# Reshaping a minibinder against a HicB-like antitoxin

The target is a *Paenibacillus* protein containing a HicB-like antitoxin domain, and this sequence may cover only part of it: MSKDIEYYMNLPYTIEITKRNDGDGIYYFARVEELSGCHTDAPTIAEVIAELEEIQRDYLEIKLESGAEIIEPNEDLPSGQIPLRMPKTMHKQLLNAAKKEGVSANQFAVVHLAQALGIPGNTVGEKLKL

The starting design is a 78-residue minibinder: DKFLEIRMPKEHVEKLKKALKMKPKGHFYVYSSKDLLIYASRSRDREDGYLEIYVVPMGDMTPESAEELIRKAIAKAQ

Predicted structure:
Amino acid sequence: MSKDIEYYMNLPYTIEITKRNDGDGIYYFARVEELSGCHTDAPTIAEVIAELEEIQRDYLEIKLESGAEIIEPNEDLPSGQIPLRMPKTMHKQLLNAAKKEGVSANQFAVVHLAQALGIPGNTVGEKLKL
Amino acid sequence: DKFLEIRMPKEHVEKLKKALKMKPKGHFYVYSSKDLLIYASRSRDREDGYLEIYVVPMGDMTPESAEELIRKAIAKAQ
Repeated sequence: MSKDIEYYMNLPYTIEITKRNDGDGIYYFARVEELSGCHTDAPTIAEVIAELEEIQRDYLEIKLESGAEIIEPNEDLPSGQIPLRMPKTMHKQLLNAAKKEGVSANQFAVVHLAQALGIPGNTVGEKLKL
Repeated sequence: DKFLEIRMPKEHVEKLKKALKMKPKGHFYVYSSKDLLIYASRSRDREDGYLEIYVVPMGDMTPESAEELIRKAIAKAQ
């Protein structure tokens, strides 16, 4: 049987919810960690959870229709998320370097970690001055 | 998996959407062909913000070719 939308919707993907307080006030950001671009925000936890489910379904439908690869969660693997601590000056340098390349700090770090680990092929936003 | 996450000003995303005739699909704008998938979230349409687009080369498309296609599409949109 081919894997359909309900197969993927029932996989144990990791959901992260973070309370944010910035220029837009207090809100909640939610993401599906294994699915790049599958995230949203909303004023309440109930809203962000409901919206994320809709977004996840749309995301998976797009991937299925296009034939693009869909990453599946693996319960025997680590989450892929670590709390990284660094000197404050290094953190500033990371933010500045990522900004110059037009990528998120996370994406900048992941690309360089992949290189250090000898992992081929994951090209992250190398030149984002378009 | 090969993909690009490109962070650009909202104005450039609008140019890209127009040039590639991206179609809304639920919470995303999508361009899809046999060798290239590009998608961007509709739900993050905030003033003055940067938006992420996700670019998935497939088949014979290289990341370099996909990036050049995007760059040309934005340059042509005026």

The site centers on a target helix carrying Ile55, Tyr59 and Ile62 among the charged Asp58, Lys63 and Glu65. The binder lays a β-sheet against it, making contact through Phe28, Val30, Leu37 and Tyr39. Alongside, binder Tyr54 rests on a target loop at Ser36 and Gly37.

All structures and binding outcomes here are computed, with nothing measured in the lab. Each round tries one or more replacements on the current lead, the best design so far.

## Round 1: Lys2→Asn/Leu37→Ile

Per the model, Lys2→Asn/Leu37→Ile probably impairs recognition of the target severely. Binder Lys2 has no stable contact, while Leu37 sits against target Ile62, Lys63 and Ser66. Isoleucine branches closer to the backbone and may fit poorly there, but the variant cannot be placed reliably, and either replacement could be responsible.

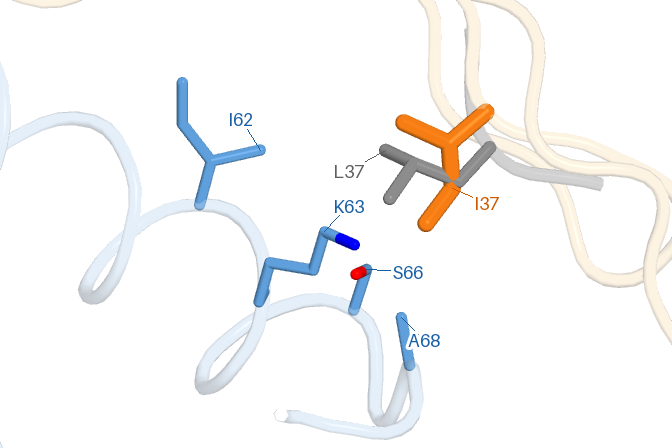
Binder Leu37→Ile, with the old side chain gray, the new one orange, and target Ile62, Lys63, Ser66 and Ala68 blue. Only one of the repeated predictions is pictured each time, with dashes for its possible hydrogen bonds; the discussion ignores those that don't recur across predictions.

## Round 2: Lys25→Arg/Leu37→Ile

Binding is evaluated for Lys25→Arg/Leu37→Ile, which is predicted to hurt it. Binder Lys25 touches target Ile62 and forms a salt bridge with Glu65. Arginine keeps the charge, yet no trustworthy pose emerges. The recurring isoleucine is a suspect, though it is not tested alone.

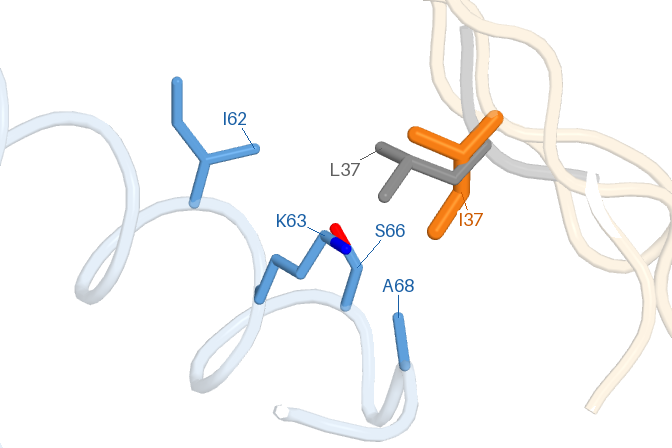
Binder Leu37→Ile beside target Ile62, Lys63, Ser66 and Ala68.

## Round 3: Leu37→Arg

Here's what Leu37→Arg does to this binder: it keeps predicted affinity about the same. Arginine trades leucine's packing for a salt bridge to target Glu65, which binder Lys25 gives up. The binder shifts, bringing its Phe3 onto target Lys63, Ser66 and Ala68, perhaps in compensation.

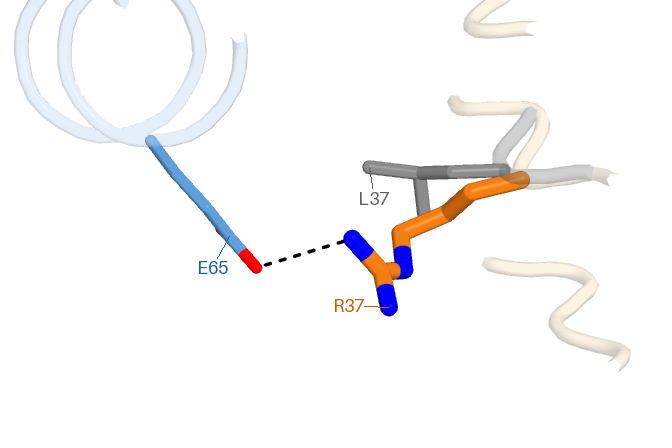
Binder Leu37→Arg near target Glu65, with the old binder overlaid on the new pose.

## Round 4: Lys2→Arg/Glu67→Tyr

For Lys2→Arg/Glu67→Tyr, the computed verdict is inconsequential. Binder position 2 still has no lasting partner. The new tyrosine, on the binder's second helix, reaches target Leu130 to little apparent effect. The starting design remains the current lead.

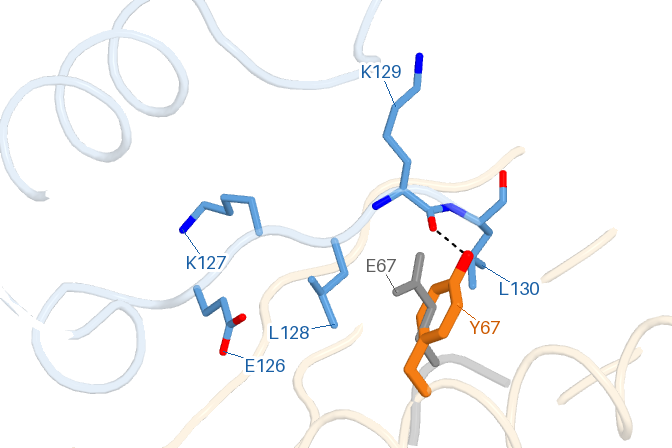
Binder Glu67→Tyr with target residues Glu126 through Leu130.

## Round 5: Arg7→Glu/Asp48→Arg

Per the model, Arg7→Glu/Asp48→Arg probably enhances recognition, and it becomes the current lead. Where Arg7 has no stable contact, binder Glu7 forms backbone hydrogen bonds with target Leu128 and Leu130. Binder Glu5 and Met8 join in, so the first strand now pairs with the target's C-terminal tail.

That pairing may outweigh the salt bridges lost between binder Arg46 and target Asp24 and Asp41. Binder loop position 48 has no steady partner before or after, but it could act indirectly, so the credit belongs to the pair.

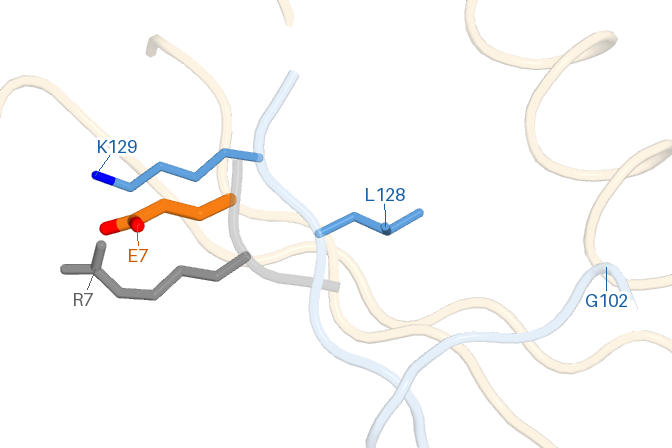
Binder Arg7→Glu with target Gly102, Leu128 and Lys129.

## Round 6: Leu69→Phe

Leu69→Phe neither helps nor hurts modelled binding, and it is not kept. Neither side chain at this position in the binder's second helix engages the target.

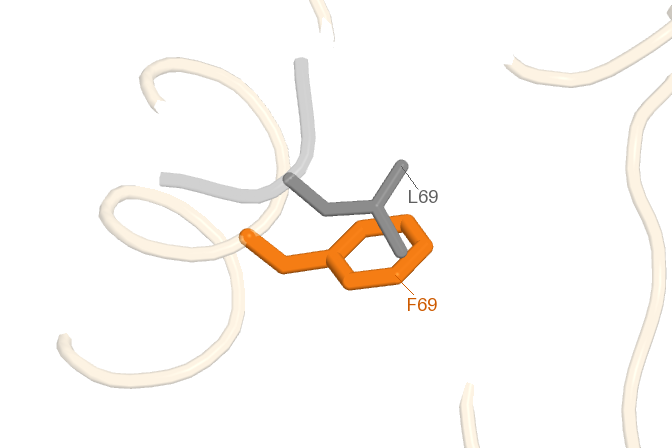
Binder Leu69→Phe, with no target residue close enough to draw.

## Round 7: Lys25→Leu/Glu47→Thr

Here's what Lys25→Leu/Glu47→Thr does: it lowers predicted affinity. Binder Leu25 lies against target Glu61 and Ile62 but cannot form lysine's salt bridge to Glu65. Binder Thr47 loses a glancing contact with target Asp24, and binder Met8 leaves target Leu130. The missing charge pair is one plausible cause.

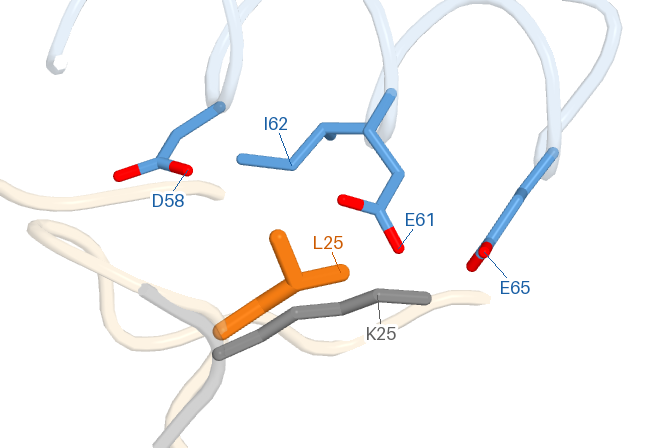
Binder Lys25→Leu among target Asp58, Glu61, Ile62 and Glu65.

## Round 8: Asp1→Ala/Pro9→Val

The predicted verdict on Asp1→Ala/Pro9→Val is inconsequential. Binder position 1 swaps contact with target Ile71 for a backbone hydrogen bond to Glu69, and binder Val9 pairs its backbone with that of target Leu130. Such peripheral bonds may add little, and the current lead stands.

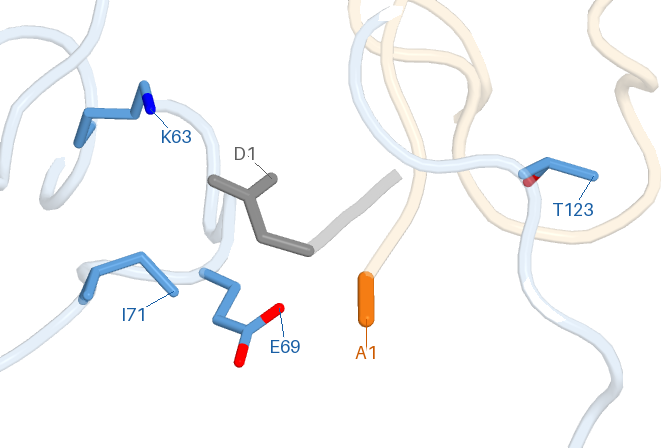
Binder Asp1→Ala with target Lys63, Glu69, Ile71 and Thr123.

## Round 9: Ser41→Trp

Per the model, Ser41→Trp probably impairs recognition. Serine, on the binder's fourth strand, makes no lasting contact, whereas tryptophan reaches target His39 and Ile55. Although binder Arg46 regains target Asp41, binder Leu4, Ile6 and Glu7 all lose contacts with target Leu128. The bulky ring may fit only at the tail's expense.

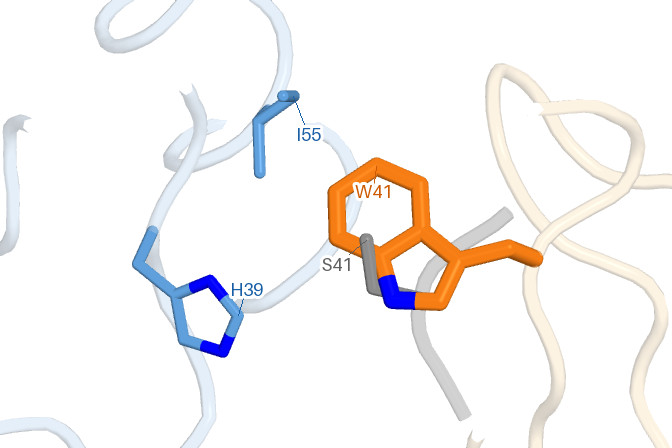
Binder Ser41→Trp beside target His39 and Ile55.

## Round 10: Ser41→Leu

Binding is evaluated for Ser41→Leu, which is predicted to help it. Leucine also reaches target His39 and Ile55, but costs no contacts elsewhere. This suggests a space that serine leaves empty and tryptophan overfills, suited to a medium hydrophobic side chain. Leu41 joins the current lead.

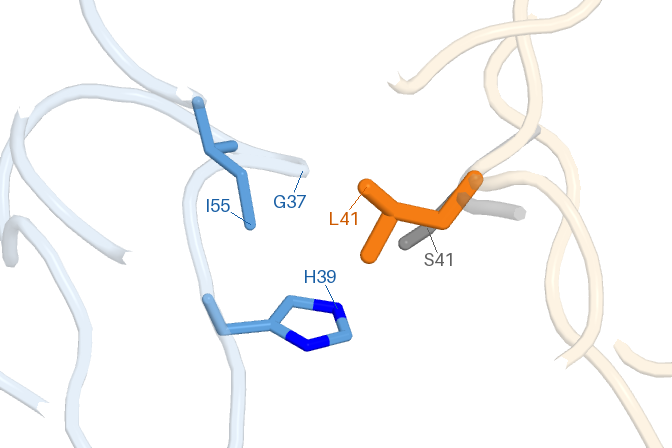
Binder Ser41→Leu beside target Gly37, His39 and Ile55.

## Round 11: Tyr39→Gly/Arg71→Leu

Here's what Tyr39→Gly/Arg71→Leu does: it sharply lowers expected affinity. Binder Tyr39 lies against target Tyr59 and Lys63 and hydrogen-bonds to the backbone of Ser36, while binder Arg71 touches target Leu130. All these contacts vanish and the pose moves. Glycine probably leaves a hole and may also loosen the sheet, though both replacements could contribute.

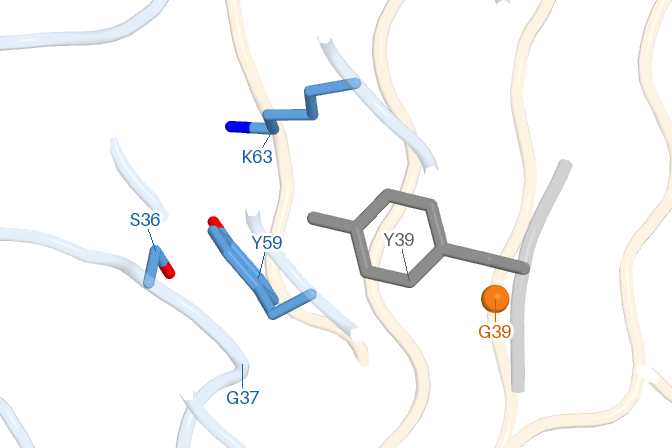
Binder Tyr39→Gly with target Ser36, Gly37, Tyr59 and Lys63.

## Round 12: Glu5→Phe/Val56→Arg

For Glu5→Phe/Val56→Arg, the computed verdict is strongly detrimental. Binder Glu5 pairs its backbone with target Glu126 and Leu128 and leans on Lys127, none of which phenylalanine retains. Binder Arg56 gains a salt bridge to target Glu69 but puts positive charge near Lys63, which valine only grazes. Lost pairing and repulsion are both plausible costs.

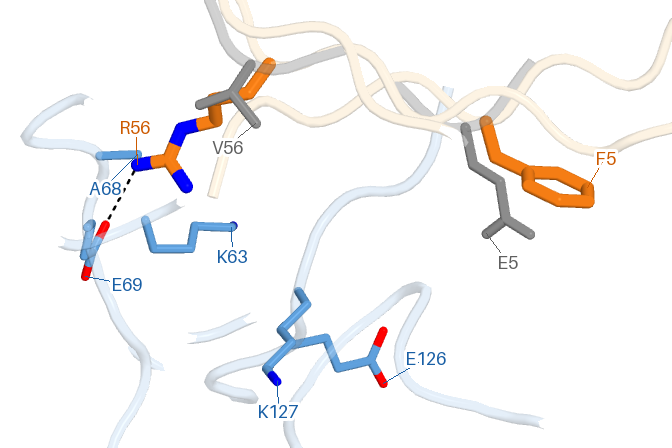
Binder Glu5→Phe/Val56→Arg with target Lys63, Ala68, Glu69, Glu126 and Lys127.

## Round 13: Leu4→Lys/His27→Met

Per the model, Leu4→Lys/His27→Met probably impairs recognition severely. Binder Met27 keeps the packing and backbone bond at the target helix but lacks histidine's side-chain hydrogen bond to target Asp58. Binder Lys4 loses leucine's hold on target Glu126 and Leu128, and neighboring tail contacts go as the pose shifts. Either region could account for the drop.

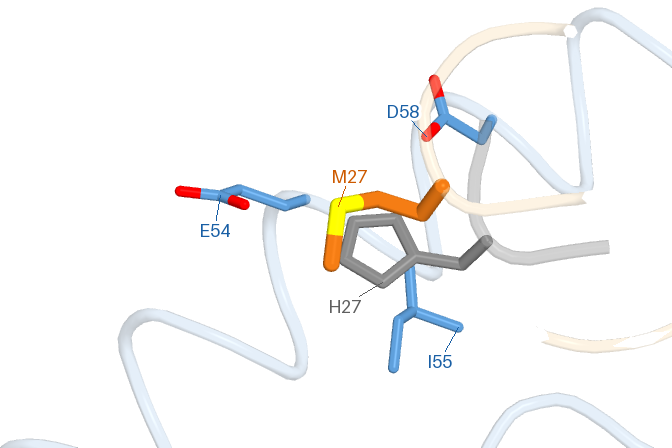
Binder His27→Met beside target Glu54, Ile55 and Asp58.

## Round 14: Phe3→Thr/Phe28→Tyr

Phe3→Thr/Phe28→Tyr helps modelled binding and becomes the current lead. Binder Tyr28 preserves the ring's contacts with target Ile55, Asp58, Tyr59 and Ile62 and adds a hydrogen bond to the backbone of Gly37. Binder Thr3 stays on target Ser36 but releases Gly125 and Glu126, and binder Leu4 leaves target Leu128. Tyrosine's hydroxyl is an appealing explanation, but its effect is not isolated.

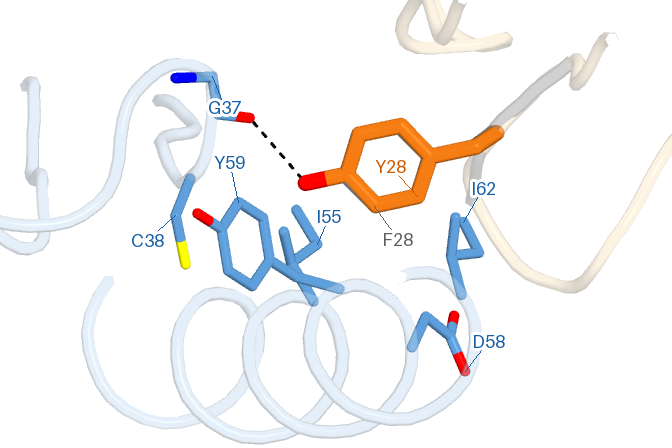
Binder Phe28→Tyr among target Gly37, Cys38, Ile55, Asp58, Tyr59 and Ile62.

## Round 15: Tyr39→Ala/Met58→Arg

Here's what Tyr39→Ala/Met58→Arg does: it greatly lowers predicted affinity. Alanine keeps none of the tyrosine's contacts, and binder loop position 58 exchanges packing against target Ala68 for a hydrogen bond to the backbone of Ser66. The binder shifts, and its Leu37 loses target Lys63. As in round 11, a large drop accompanies removal of the ring, suggesting it is an anchor.

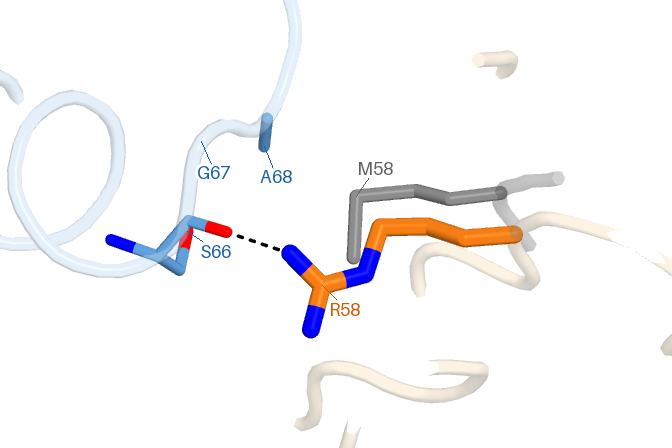
Binder Met58→Arg near target Ser66, Gly67 and Ala68.

## Round 16: Leu37→Ser

The predicted verdict on Leu37→Ser is strongly detrimental. Leucine spans target Ile62, Lys63 and Ser66, while serine merely brushes Ser66. Since arginine is tolerated in the starting design, this position seems to need reach and bulk more than strict hydrophobicity.

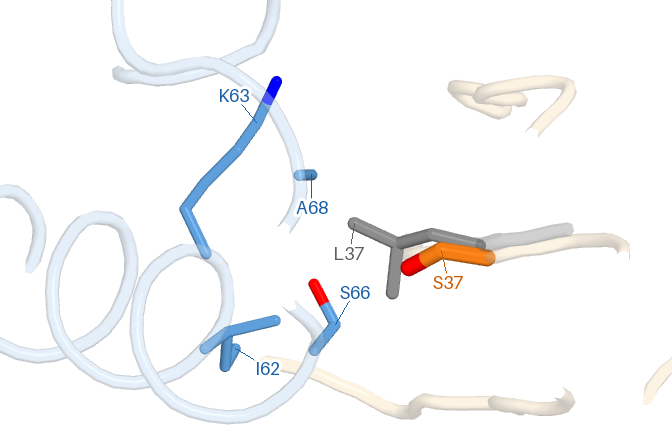
Binder Leu37→Ser beside target Ile62, Lys63, Ser66 and Ala68.

## Round 17: Met8→Leu

Per the model, Met8→Leu probably leaves recognition intact. Methionine, on the binder's first strand, only skims target Leu130, so leucine seems to give up little by losing that touch. The current lead keeps Met8.

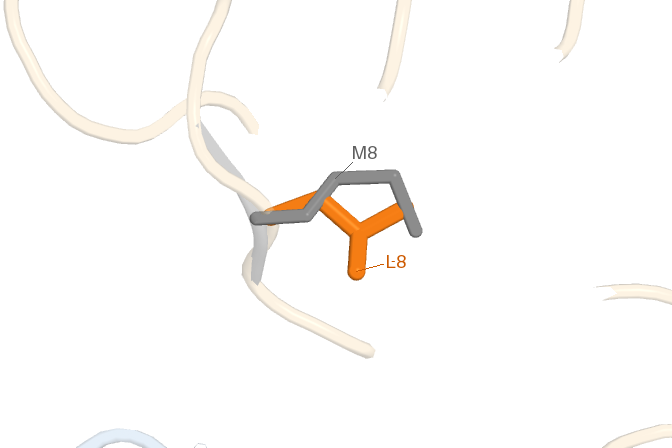
Binder Met8→Leu, with the old binder overlaid on the new pose and no target residue near enough to draw.

## Round 18: Arg46→Asn/Tyr54→Leu

Binding is evaluated for Arg46→Asn/Tyr54→Leu, which is predicted to hurt it. Binder Asn46 loses arginine's contact with target Tyr27 and its salt bridge to Asp41. Binder Leu54 touches target Gly37 and Tyr59 but forfeits Ser36 and the hydrogen bond to His39. Binder Tyr28 and Tyr39 also lose their bonds to the target backbone, and new polar contacts from binder Asp1 and Thr3 apparently cannot compensate.

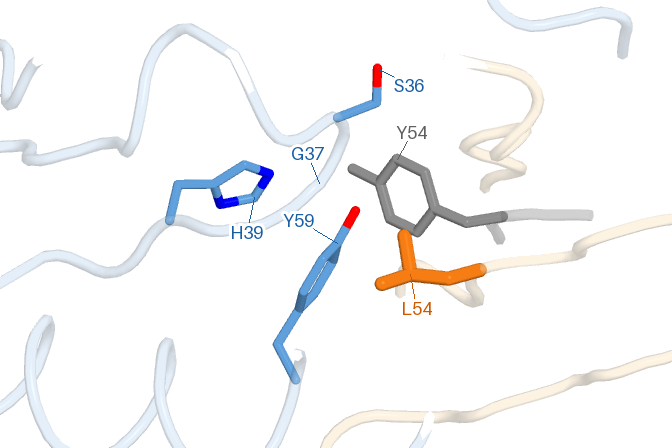
Binder Tyr54→Leu with target Ser36, Gly37, His39 and Tyr59.

## Round 19: Val30→Tyr/Val56→Asp

Here's what Val30→Tyr/Val56→Asp does: it leaves expected affinity about unchanged, so the current lead stands. Binder Tyr30 stays on target Ile62 and adds a hydrogen bond to Glu65. Binder Asp56 forms a salt bridge with target Lys63 and touches Ala68. The cost of stripping water from these polar groups may cancel the gain.

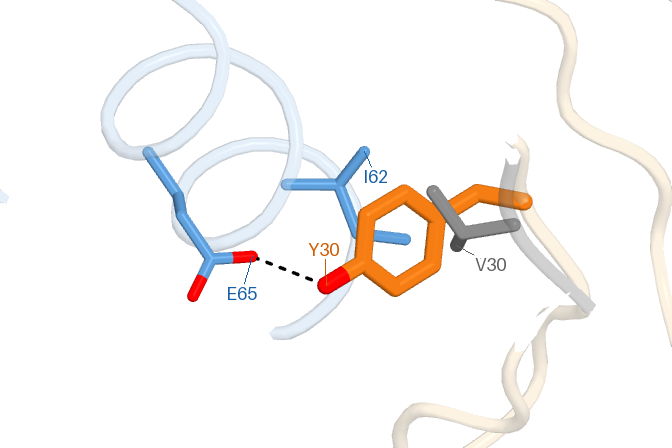
Binder Val30→Tyr beside target Ile62 and Glu65.

## The resulting design

The best design overall comes from round 14: DKTLEIEMPKEHVEKLKKALKMKPKGHYYVYSSKDLLIYALRSRDRERGYLEIYVVPMGDMTPESAEELIRKAIAKAQ

It carries Phe3→Thr/Arg7→Glu/Phe28→Tyr/Ser41→Leu/Asp48→Arg. It is predicted to bind far better than the start, and its interface is modelled with confidence.

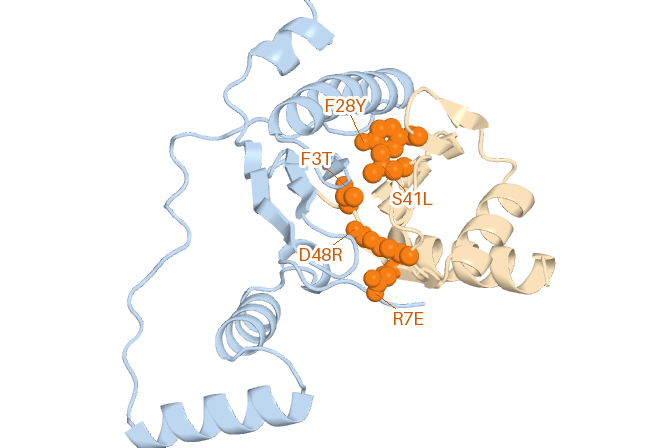
The whole final complex, with the target pale blue, the binder pale orange and side chains that differ from the start as orange spheres.

## What this target wants from a binder

The predictions favor a sheet that covers the target helix with well-sized side chains. The clearest evidence comes from single replacements: binder position 41 prefers leucine to serine or tryptophan, and position 37 accepts leucine or arginine but fares badly with serine.

Paired replacements suggest the value of tyrosines at binder positions 28, 39 and 54, which combine packing with hydrogen bonds to target Gly37, Ser36 and His39, respectively. Around them, the favored design keeps binder Lys25, His27 and Arg46 opposite the acidic target residues Glu65, Asp58 and Asp41. Its first strand also pairs backbone to backbone with target Leu128 and Leu130.

The predictions argue against stripping the ring from binder position 39 or disturbing the tail pairing. More tentatively, they disfavor isoleucine at binder position 37 and arginine at 56, next to target Lys63. Extra polar contacts at the rim bring little predicted benefit.